# Mutations on a minibinder for a ParE-like toxin domain protein

The target is a ParE-like toxin domain-containing protein from bacteria.

Target sequence: MPKQVQDQTREAYRQFQENPSYPSLRFKKVHPQLPIYSARISNNYRAVGQLDGDTVIWFWVGSHAE

Starting binder, 82 residues: SLFRQLLVSVLNEIAEKAGELGGIKKMSDADFEKLFRDFVKRNAKYLKNDPALHARLYASAKYIYEFARNHDGTFGVATQKQ

Folding the sequences together gives this model.
Amino acid sequence: MPKQVQDQTREAYRQFQENPSYPSLRFKKVHPQLPIYSARISNNYRAVGQLDGDTVIWFWVGSHAE
Amino acid sequence: SLFRQLLVSVLNEIAEKAGELGGIKKMSDADFEKLFRDFVKRNAKYLKNDPALHARLYASAKYIYEFARNHDGTFGVATQKQ
Repeated sequence: MPKQVQDQTREAYRQFQENPSYPSLRFKKVHPQLPIYSARISNNYRAVGQLDGDTVIWFWVGSHAE
Repeated sequence: SLFRQLLVSVLNEIAEKAGELGGIKKMSDADFEKLFRDFVKRNAKYLKNDPALHARLYASAKYIYEFARNHDGTFGVATQKQ
């Protein structure tokens, strides 16, 4: 993963920790049953994770479909 | 929580096995099922007598494995507390 994307990922995680409701994060549930969420890293990248209580287990980073 | 600890642990094992194979897309469904069975055996003290926990863990691990195999991206585990 390019260094710029790695830096943007760390910044998105920092923003999430501060306030998961920041509009730029577009934090939203993406599975009808399981607590799977996505958050925007940049115009081209998003992260996906599973929410458990006050903790997100991030498991995937990849490009936006749009 | 015990669910979170177990999920992170099995996801790290999936990541390690995927790395040995050359990436998550090289991991077969049979590889995943064996890995999960072995994980359950090693964690029998938590999972043997708690079928709800076992089922919940499997559902999450299976979905995450399938998601990572079917999307072009990077699989890895990082936890973040709010």

Every structure and every binding effect described here is a computer prediction; none of it has been measured in a laboratory.

## 1. T74E

The first design replaces T74, on the binder's first strand, with glutamate. Computed binding goes up, and T74E joins the template. In the starting design, T74 contributes only a backbone-to-backbone H-bond with the target's V61. E74 keeps that strand pairing, and its side chain adds an H-bond to the backbone of the target's M1. A likely reason for the gain is that glutamate is longer than threonine and so can offer its polar end to M1.

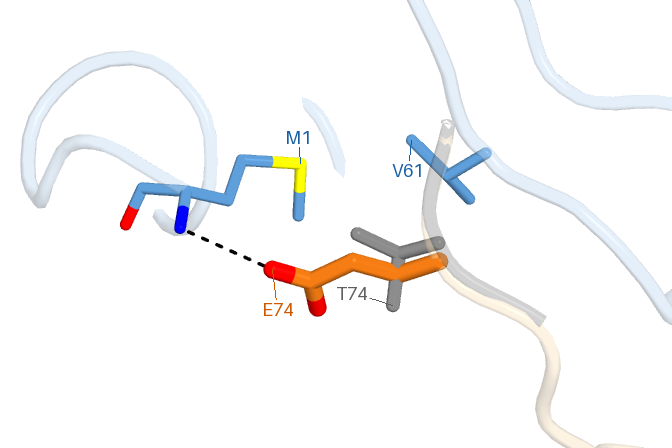
Close-up of T74E with the target's M1 and V61; the old side chain is gray, the new one orange and the target's residues blue. In every panel, a dashed line is a polar contact in that particular model; the text goes by what most predictions agree on, which may be fewer bonds.

## 2. V8F/Q80M

This design changes V8 on helix 1 to phenylalanine and Q80 on strand 2 to methionine. Predicted binding is reduced, so the template stays as it was. F8 rests against the target's I57, just as V8 does. The visible change is at position 80. Q80's side chain H-bonds to the backbone of Y13 and to W58, while M80 keeps only nonpolar packing, on Y13, F16, Q17 and W58, plus the backbone pairing with V56. Methionine's side chain is a poor H-bonding partner, which may account for the loss, though the two mutations are not separated here.

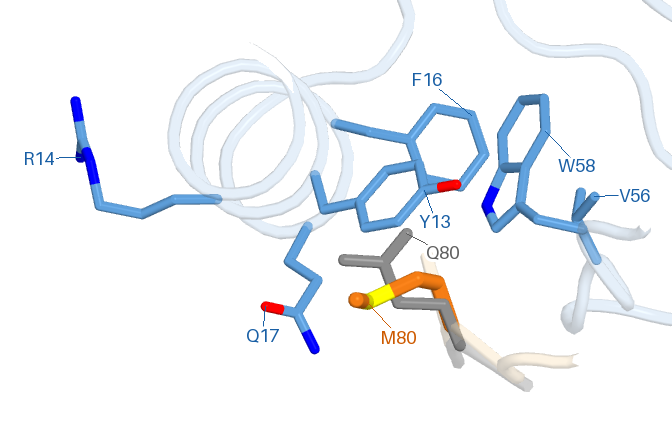
Close-up of Q80M with the target's Y13, R14, F16, Q17, V56 and W58.

## 3. H71N/Q82I

H71, in the loop before strand 1, becomes asparagine, and Q82, the last residue, becomes isoleucine. The pair is expected to be a stronger binder than the template, and both mutations are carried forward. N71 still packs against the target's W60, as H71 does. I82 touches the same residues as Q82 (F16, P20 and D54) and keeps the backbone H-bond with D54. Nearby, Q80 gains a side-chain H-bond to Q17, and the backbone of K81 gains one to Q17 as well. Isoleucine is a natural match for nonpolar F16 and P20, which may help, but the pair was tried only together, so neither mutation can claim the gain.

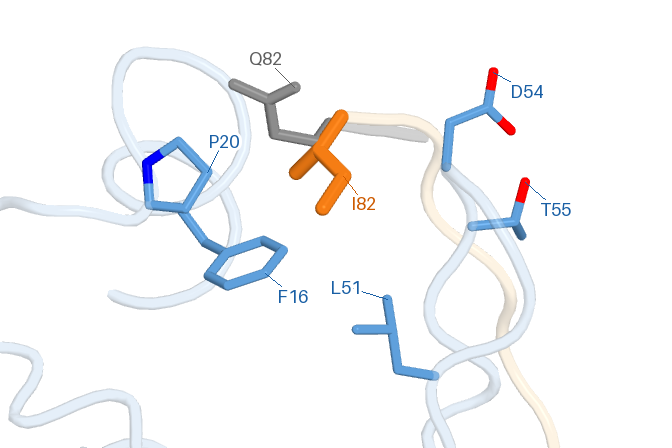
Close-up of Q82I with the target's F16, P20, L51, D54 and T55.

## 4. F3L/F67D

Here F3 on helix 1 becomes leucine and F67 on helix 3 becomes aspartate. The result is a large predicted loss, and the template is kept. F67 sits against V48, F59 and W60 of the target. D67 holds on to W60 and picks up a salt bridge with R46, but its contacts with V48 and F59 are gone. At the other site, F3 packs against D52, whereas L3 has only a marginal contact with Q50. The salt bridge between the binder's R56 and D52 also disappears. Putting a charge where an aromatic ring met nonpolar residues is a plausible cause, although F3L may share in it.

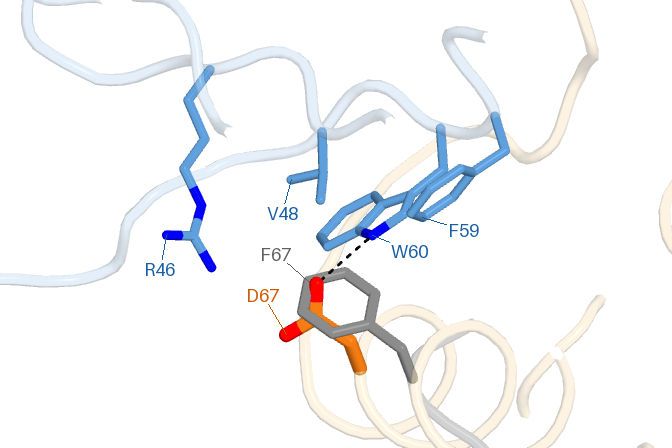
Close-up of F67D with the target's R46, V48, F59 and W60.

## 5. R4E

R4 on helix 1 becomes glutamate, which reverses its charge. Predicted binding is unchanged, and the template keeps R4. That is surprising from the contacts alone: R4 forms a salt bridge with the target's D52, an H-bond to T55 and packing on I57, while E4 places a negative charge close to the equally negative D52 and keeps only its contact with T55. The contacts don't explain why this costs nothing in the prediction.

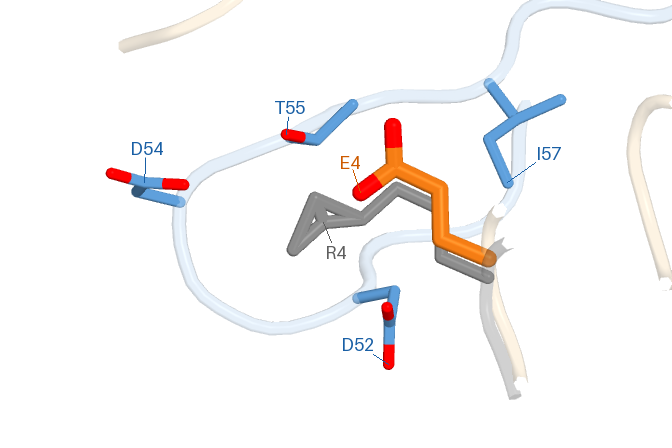
Close-up of R4E with the target's D52, D54, T55 and I57.

## 6. S1K/R4I

This design turns S1, at the start of the chain, into lysine and R4 into isoleucine. Computed binding again stays level, and neither mutation is adopted. S1's H-bond to the target's D52 is lost, since K1 finds no lasting partner. I4 still packs on D52 and T55 but cannot form R4's salt bridge or H-bond. The salt bridge between the binder's K81 and the target's D54 goes too. Several polar contacts vanish without a predicted penalty, which suggests that those around D52 count for little here.

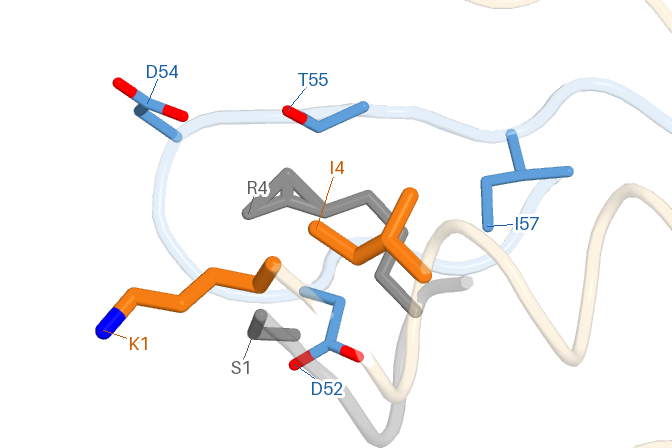
Close-up of R4I and S1K with the target's D52, D54, T55 and I57.

## 7. V77E

V77, in the turn between the two binder strands, is changed to glutamate. This is expected to be a weaker binder, so V77 remains in the template. Both valine and glutamate make only slight contact with the target's I57 and W58. The recorded difference lies next door, where Q80 loses its H-bond to Q17. A charged side chain has little to gain beside nonpolar I57 and W58, which may be part of the reason.

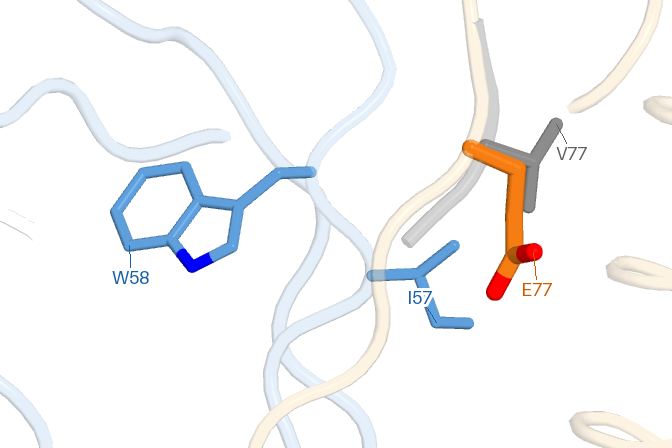
Close-up of V77E with the target's I57 and W58.

## 8. Q80K

With Q80K as the only mutation, position 80 is tested alone. Predicted binding is reduced, and the template keeps glutamine. Q80's side chain H-bonds to the backbone of Y13, to Q17 and to W58. K80 packs on those three residues and keeps the backbone pairing with V56, but it makes none of the side-chain H-bonds and leaves F16. The H-bond from K81's backbone to Q17 is lost as well. The likeliest reason is that lysine's charged, flexible chain doesn't replace glutamine's set of H-bonds.

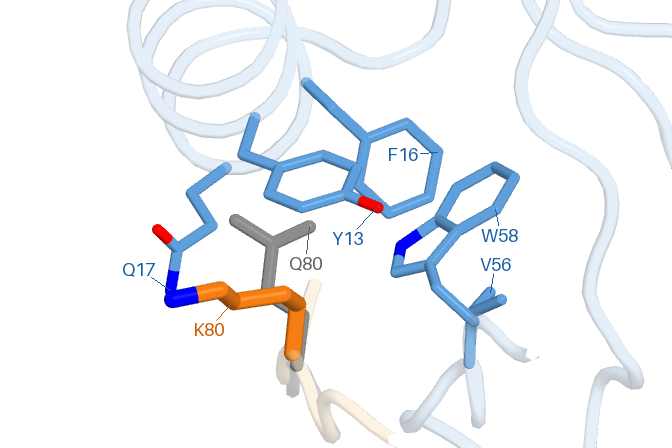
Close-up of Q80K with the target's Y13, F16, Q17, V56 and W58.

## 9. K81R

K81, on strand 2, becomes arginine. The computed effect is neutral, and the template keeps lysine. R81 reproduces every contact of K81: the salt bridge with the target's D54, the packing against it and the backbone H-bond to Q17. Both side chains are long and positively charged, so an even result is what simple chemistry would suggest.

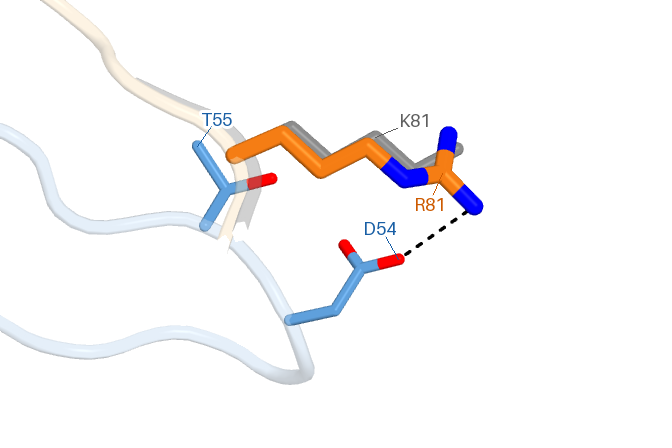
Close-up of K81R with the target's D54 and T55.

## 10. V77Y

Position 77 now receives tyrosine. There is a predicted loss, and V77 stays. Y77 adds only a faint contact with F59 to the slight ones valine makes with I57 and W58. Meanwhile the neighboring F75 no longer packs on F59, and Q80 again loses its H-bond to Q17. The bulk of tyrosine may disturb these neighbors; charge cannot be the common cause, since V77E and V77Y both lose.

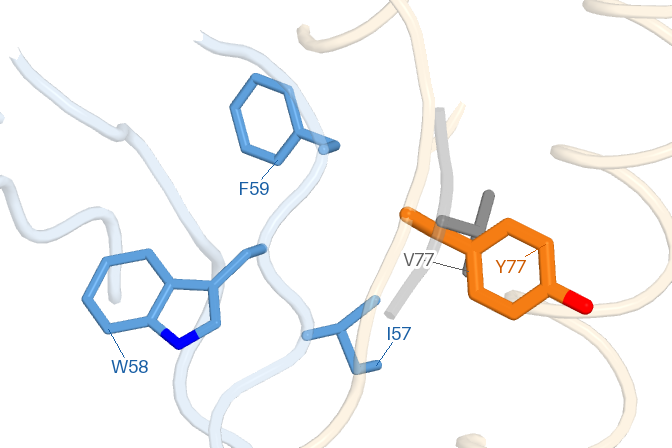
Close-up of V77Y with the target's I57, W58 and F59.

## 11. R4L

R4 becomes leucine, this time with no second mutation. Predicted binding holds steady, and R4 is retained. L4 packs on the same three target residues, D52, T55 and I57, but has neither the salt bridge with D52 nor the H-bond to T55. Leucine's nonpolar contact may make up for the lost polar ones, but E4 does equally well without touching I57, so that can't be the whole story.

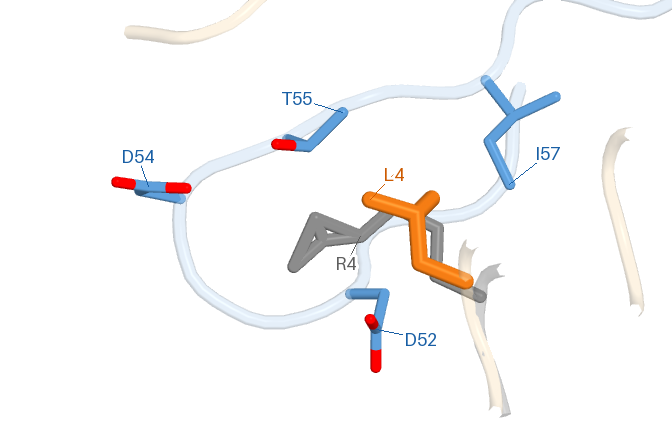
Close-up of R4L with the target's D52, D54, T55 and I57.

## 12. G73W/I82Y

G73 on strand 1 becomes tryptophan, and I82 at the end of the chain becomes tyrosine. Computed binding goes down sharply, and the template is unchanged. On paper the new side chains touch more: W73 packs on M1, P2, Y45 and G62, and Y82 adds L51 and T55 to I82's contacts. Yet the H-bonds that Q80 and K81 make to Q17 are both lost. Replacing glycine, which has no side chain, with the bulkiest residue may force neighbors to shift, but the share of each mutation is unknown.

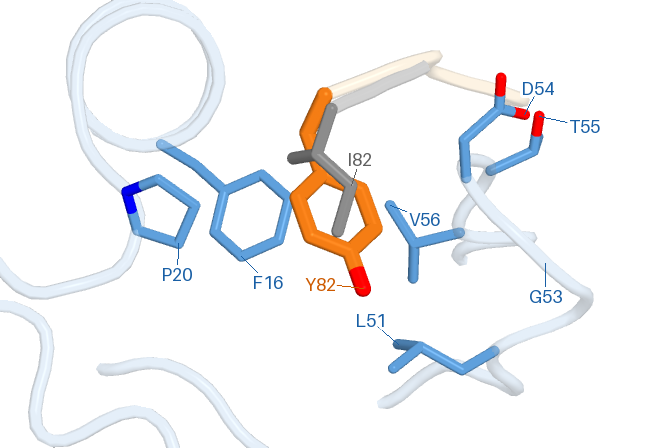
Close-up of I82Y with the target's F16, P20, L51, G53, D54, T55 and V56.

## 13. A78R

A78, on strand 2, becomes arginine. Predicted binding is improved, and R78 enters the template. Alanine offers the target only its backbone H-bond with W58. R78 keeps that and also lays its side chain against Y13, while the binder's D72 gains a backbone H-bond with S63. The inference is one of size: arginine's long chain covers an aromatic residue that alanine is too short to reach.

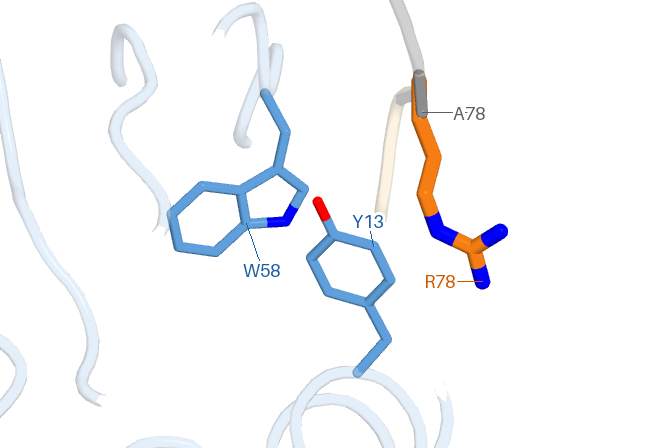
Close-up of A78R with the target's Y13 and W58.

## 14. F67S/R78M

F67 is changed to serine and the new R78 to methionine. The predicted loss is large, and both residues stay as they were in the template. M78 keeps the packing on Y13 and the backbone H-bond with W58. S67, however, retains only slight contact with F59 and W60 and none with V48. Serine is too small and polar to fill the place of a phenylalanine ring, which probably matters most, though R78M could contribute.

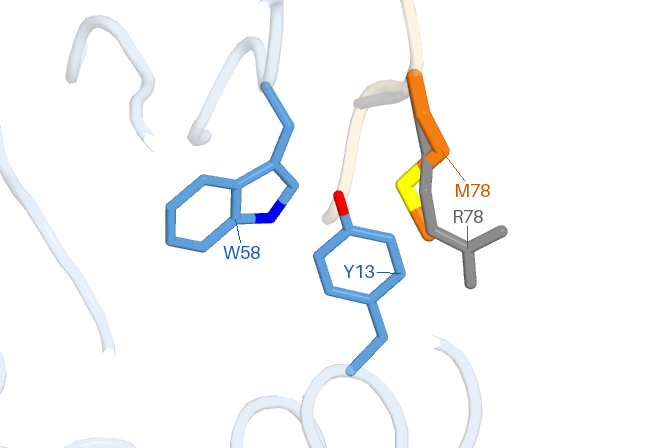
Close-up of R78M with the target's Y13 and W58.

## 15. A59L

A59, on helix 3, becomes leucine. Predicted binding doesn't move, and alanine is kept. Either residue has only marginal contact with the target's L34. The extra bulk finds nothing new to pack against, which fits the flat result.

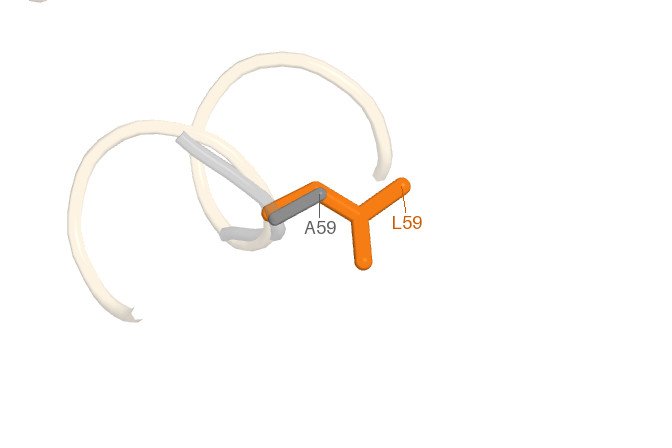
Close-up of A59L, where no target residue is close enough to be drawn.

## 16. Q80Y

Position 80 is tested alone once more, now with tyrosine. This design is expected to be a much weaker binder, and Q80 stays. Y80 packs on Y13, Q17 and W58 and keeps the backbone pairing with V56, but all of glutamine's side-chain H-bonds are gone. So are R78's packing on Y13 and the backbone H-bonds from D72 to S63 and from K81 to Q17. Tyrosine's large, rigid ring probably fits poorly in a place that suits a slimmer polar chain.

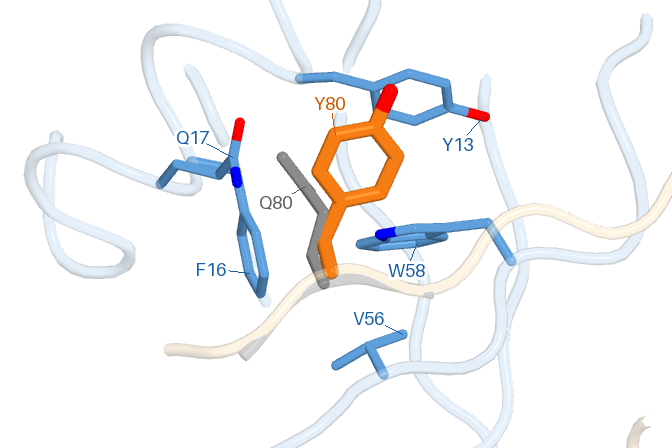
Close-up of Q80Y with the target's Y13, F16, Q17, V56 and W58.

## 17. L7F/Q80T

L7 on helix 1 becomes phenylalanine, and Q80 becomes threonine. Computed binding falls by a wide margin, leaving the template in place. F7 still packs on I57 and adds Q50. T80 keeps an H-bond to W58 but loses those to Q17 and the backbone of Y13. R4 also shifts its contacts, packing no longer on D52 or I57 and forming a salt bridge with D54. Threonine is shorter than glutamine, which may explain the missing H-bonds, but L7F may also be to blame.

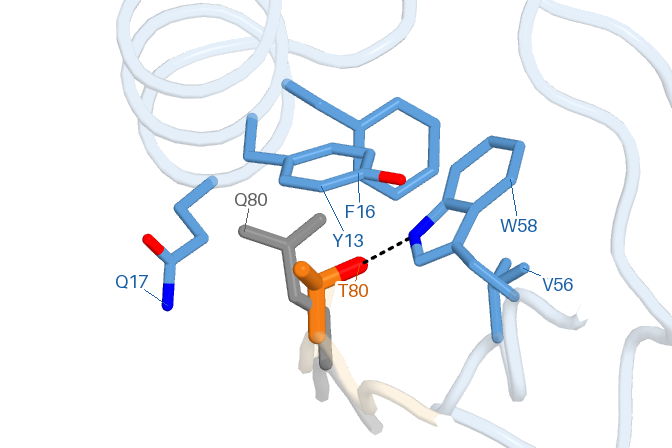
Close-up of Q80T with the target's Y13, F16, Q17, V56 and W58.

## 18. F75L/V77I

F75 on strand 1 becomes leucine, and V77 becomes isoleucine. The prediction shows no real change, and the template is kept. L75 packs on the target's F59 as F75 does, and I77 now packs there too. One nonpolar residue replaces another at both positions, which may be why the balance holds.

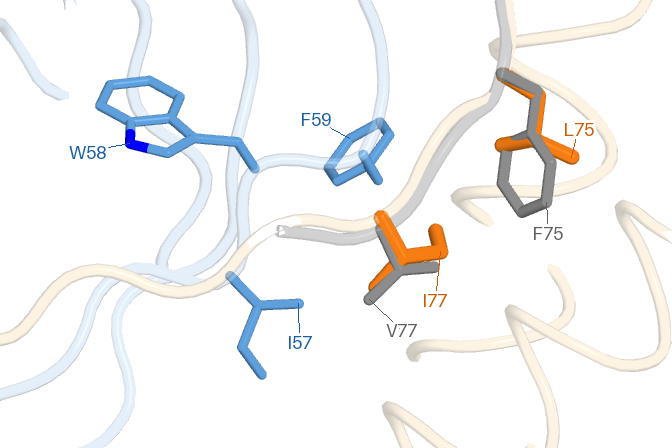
Close-up of V77I and F75L with the target's I57, W58 and F59.

## The best design

The overall best is the template after A78R, which carries T74E/H71N/Q82I/A78R. It has a large predicted gain over the starting design.

Best sequence: SLFRQLLVSVLNEIAEKAGELGGIKKMSDADFEKLFRDFVKRNAKYLKNDPALHARLYASAKYIYEFARNNDGEFGVRTQKI

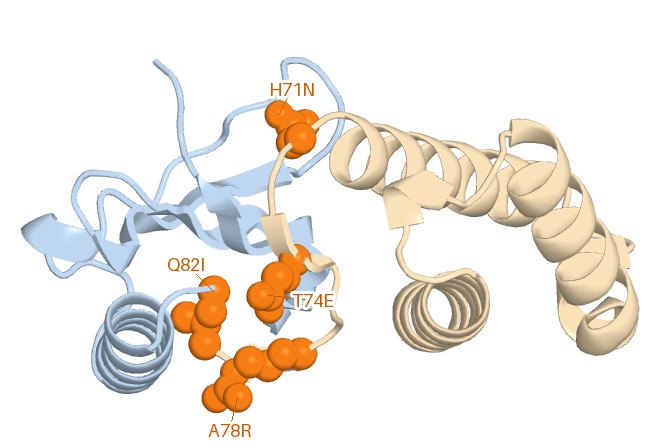
The whole final complex, with the target in pale blue, the binder in pale orange and the side chains that differ from the start as orange spheres.

## What this target wants from a binder

The predictions favor a binder whose second strand runs beside the target's V56 and W58 with a glutamine at position 80. Its side chain H-bonds to Q17, W58 and the backbone of Y13. Lysine and tyrosine both lose when tried alone there, and methionine and threonine lose in pairs. Next to it, position 78 favors a long side chain that covers Y13, and arginine gains over alanine by itself. Position 81 accepts either lysine or arginine opposite the acidic D54.

On strand 1, glutamate at 74 is favored for its added contact with M1. On helix 3, F67 appears to need its aromatic bulk against V48, F59 and W60: aspartate and serine both come with large losses, each alongside a second mutation. Isoleucine at 82 suits F16 and P20, but its gain is shared with H71N.

Avoid charge or a large ring at position 77. Isoleucine looks harmless there, though it was tried only with F75L. Be wary of bulk at G73, where tryptophan was tried only with I82Y. Positions 4 and 59 look tolerant, so a salt bridge to D52 from position 4 is not something the predictions reward.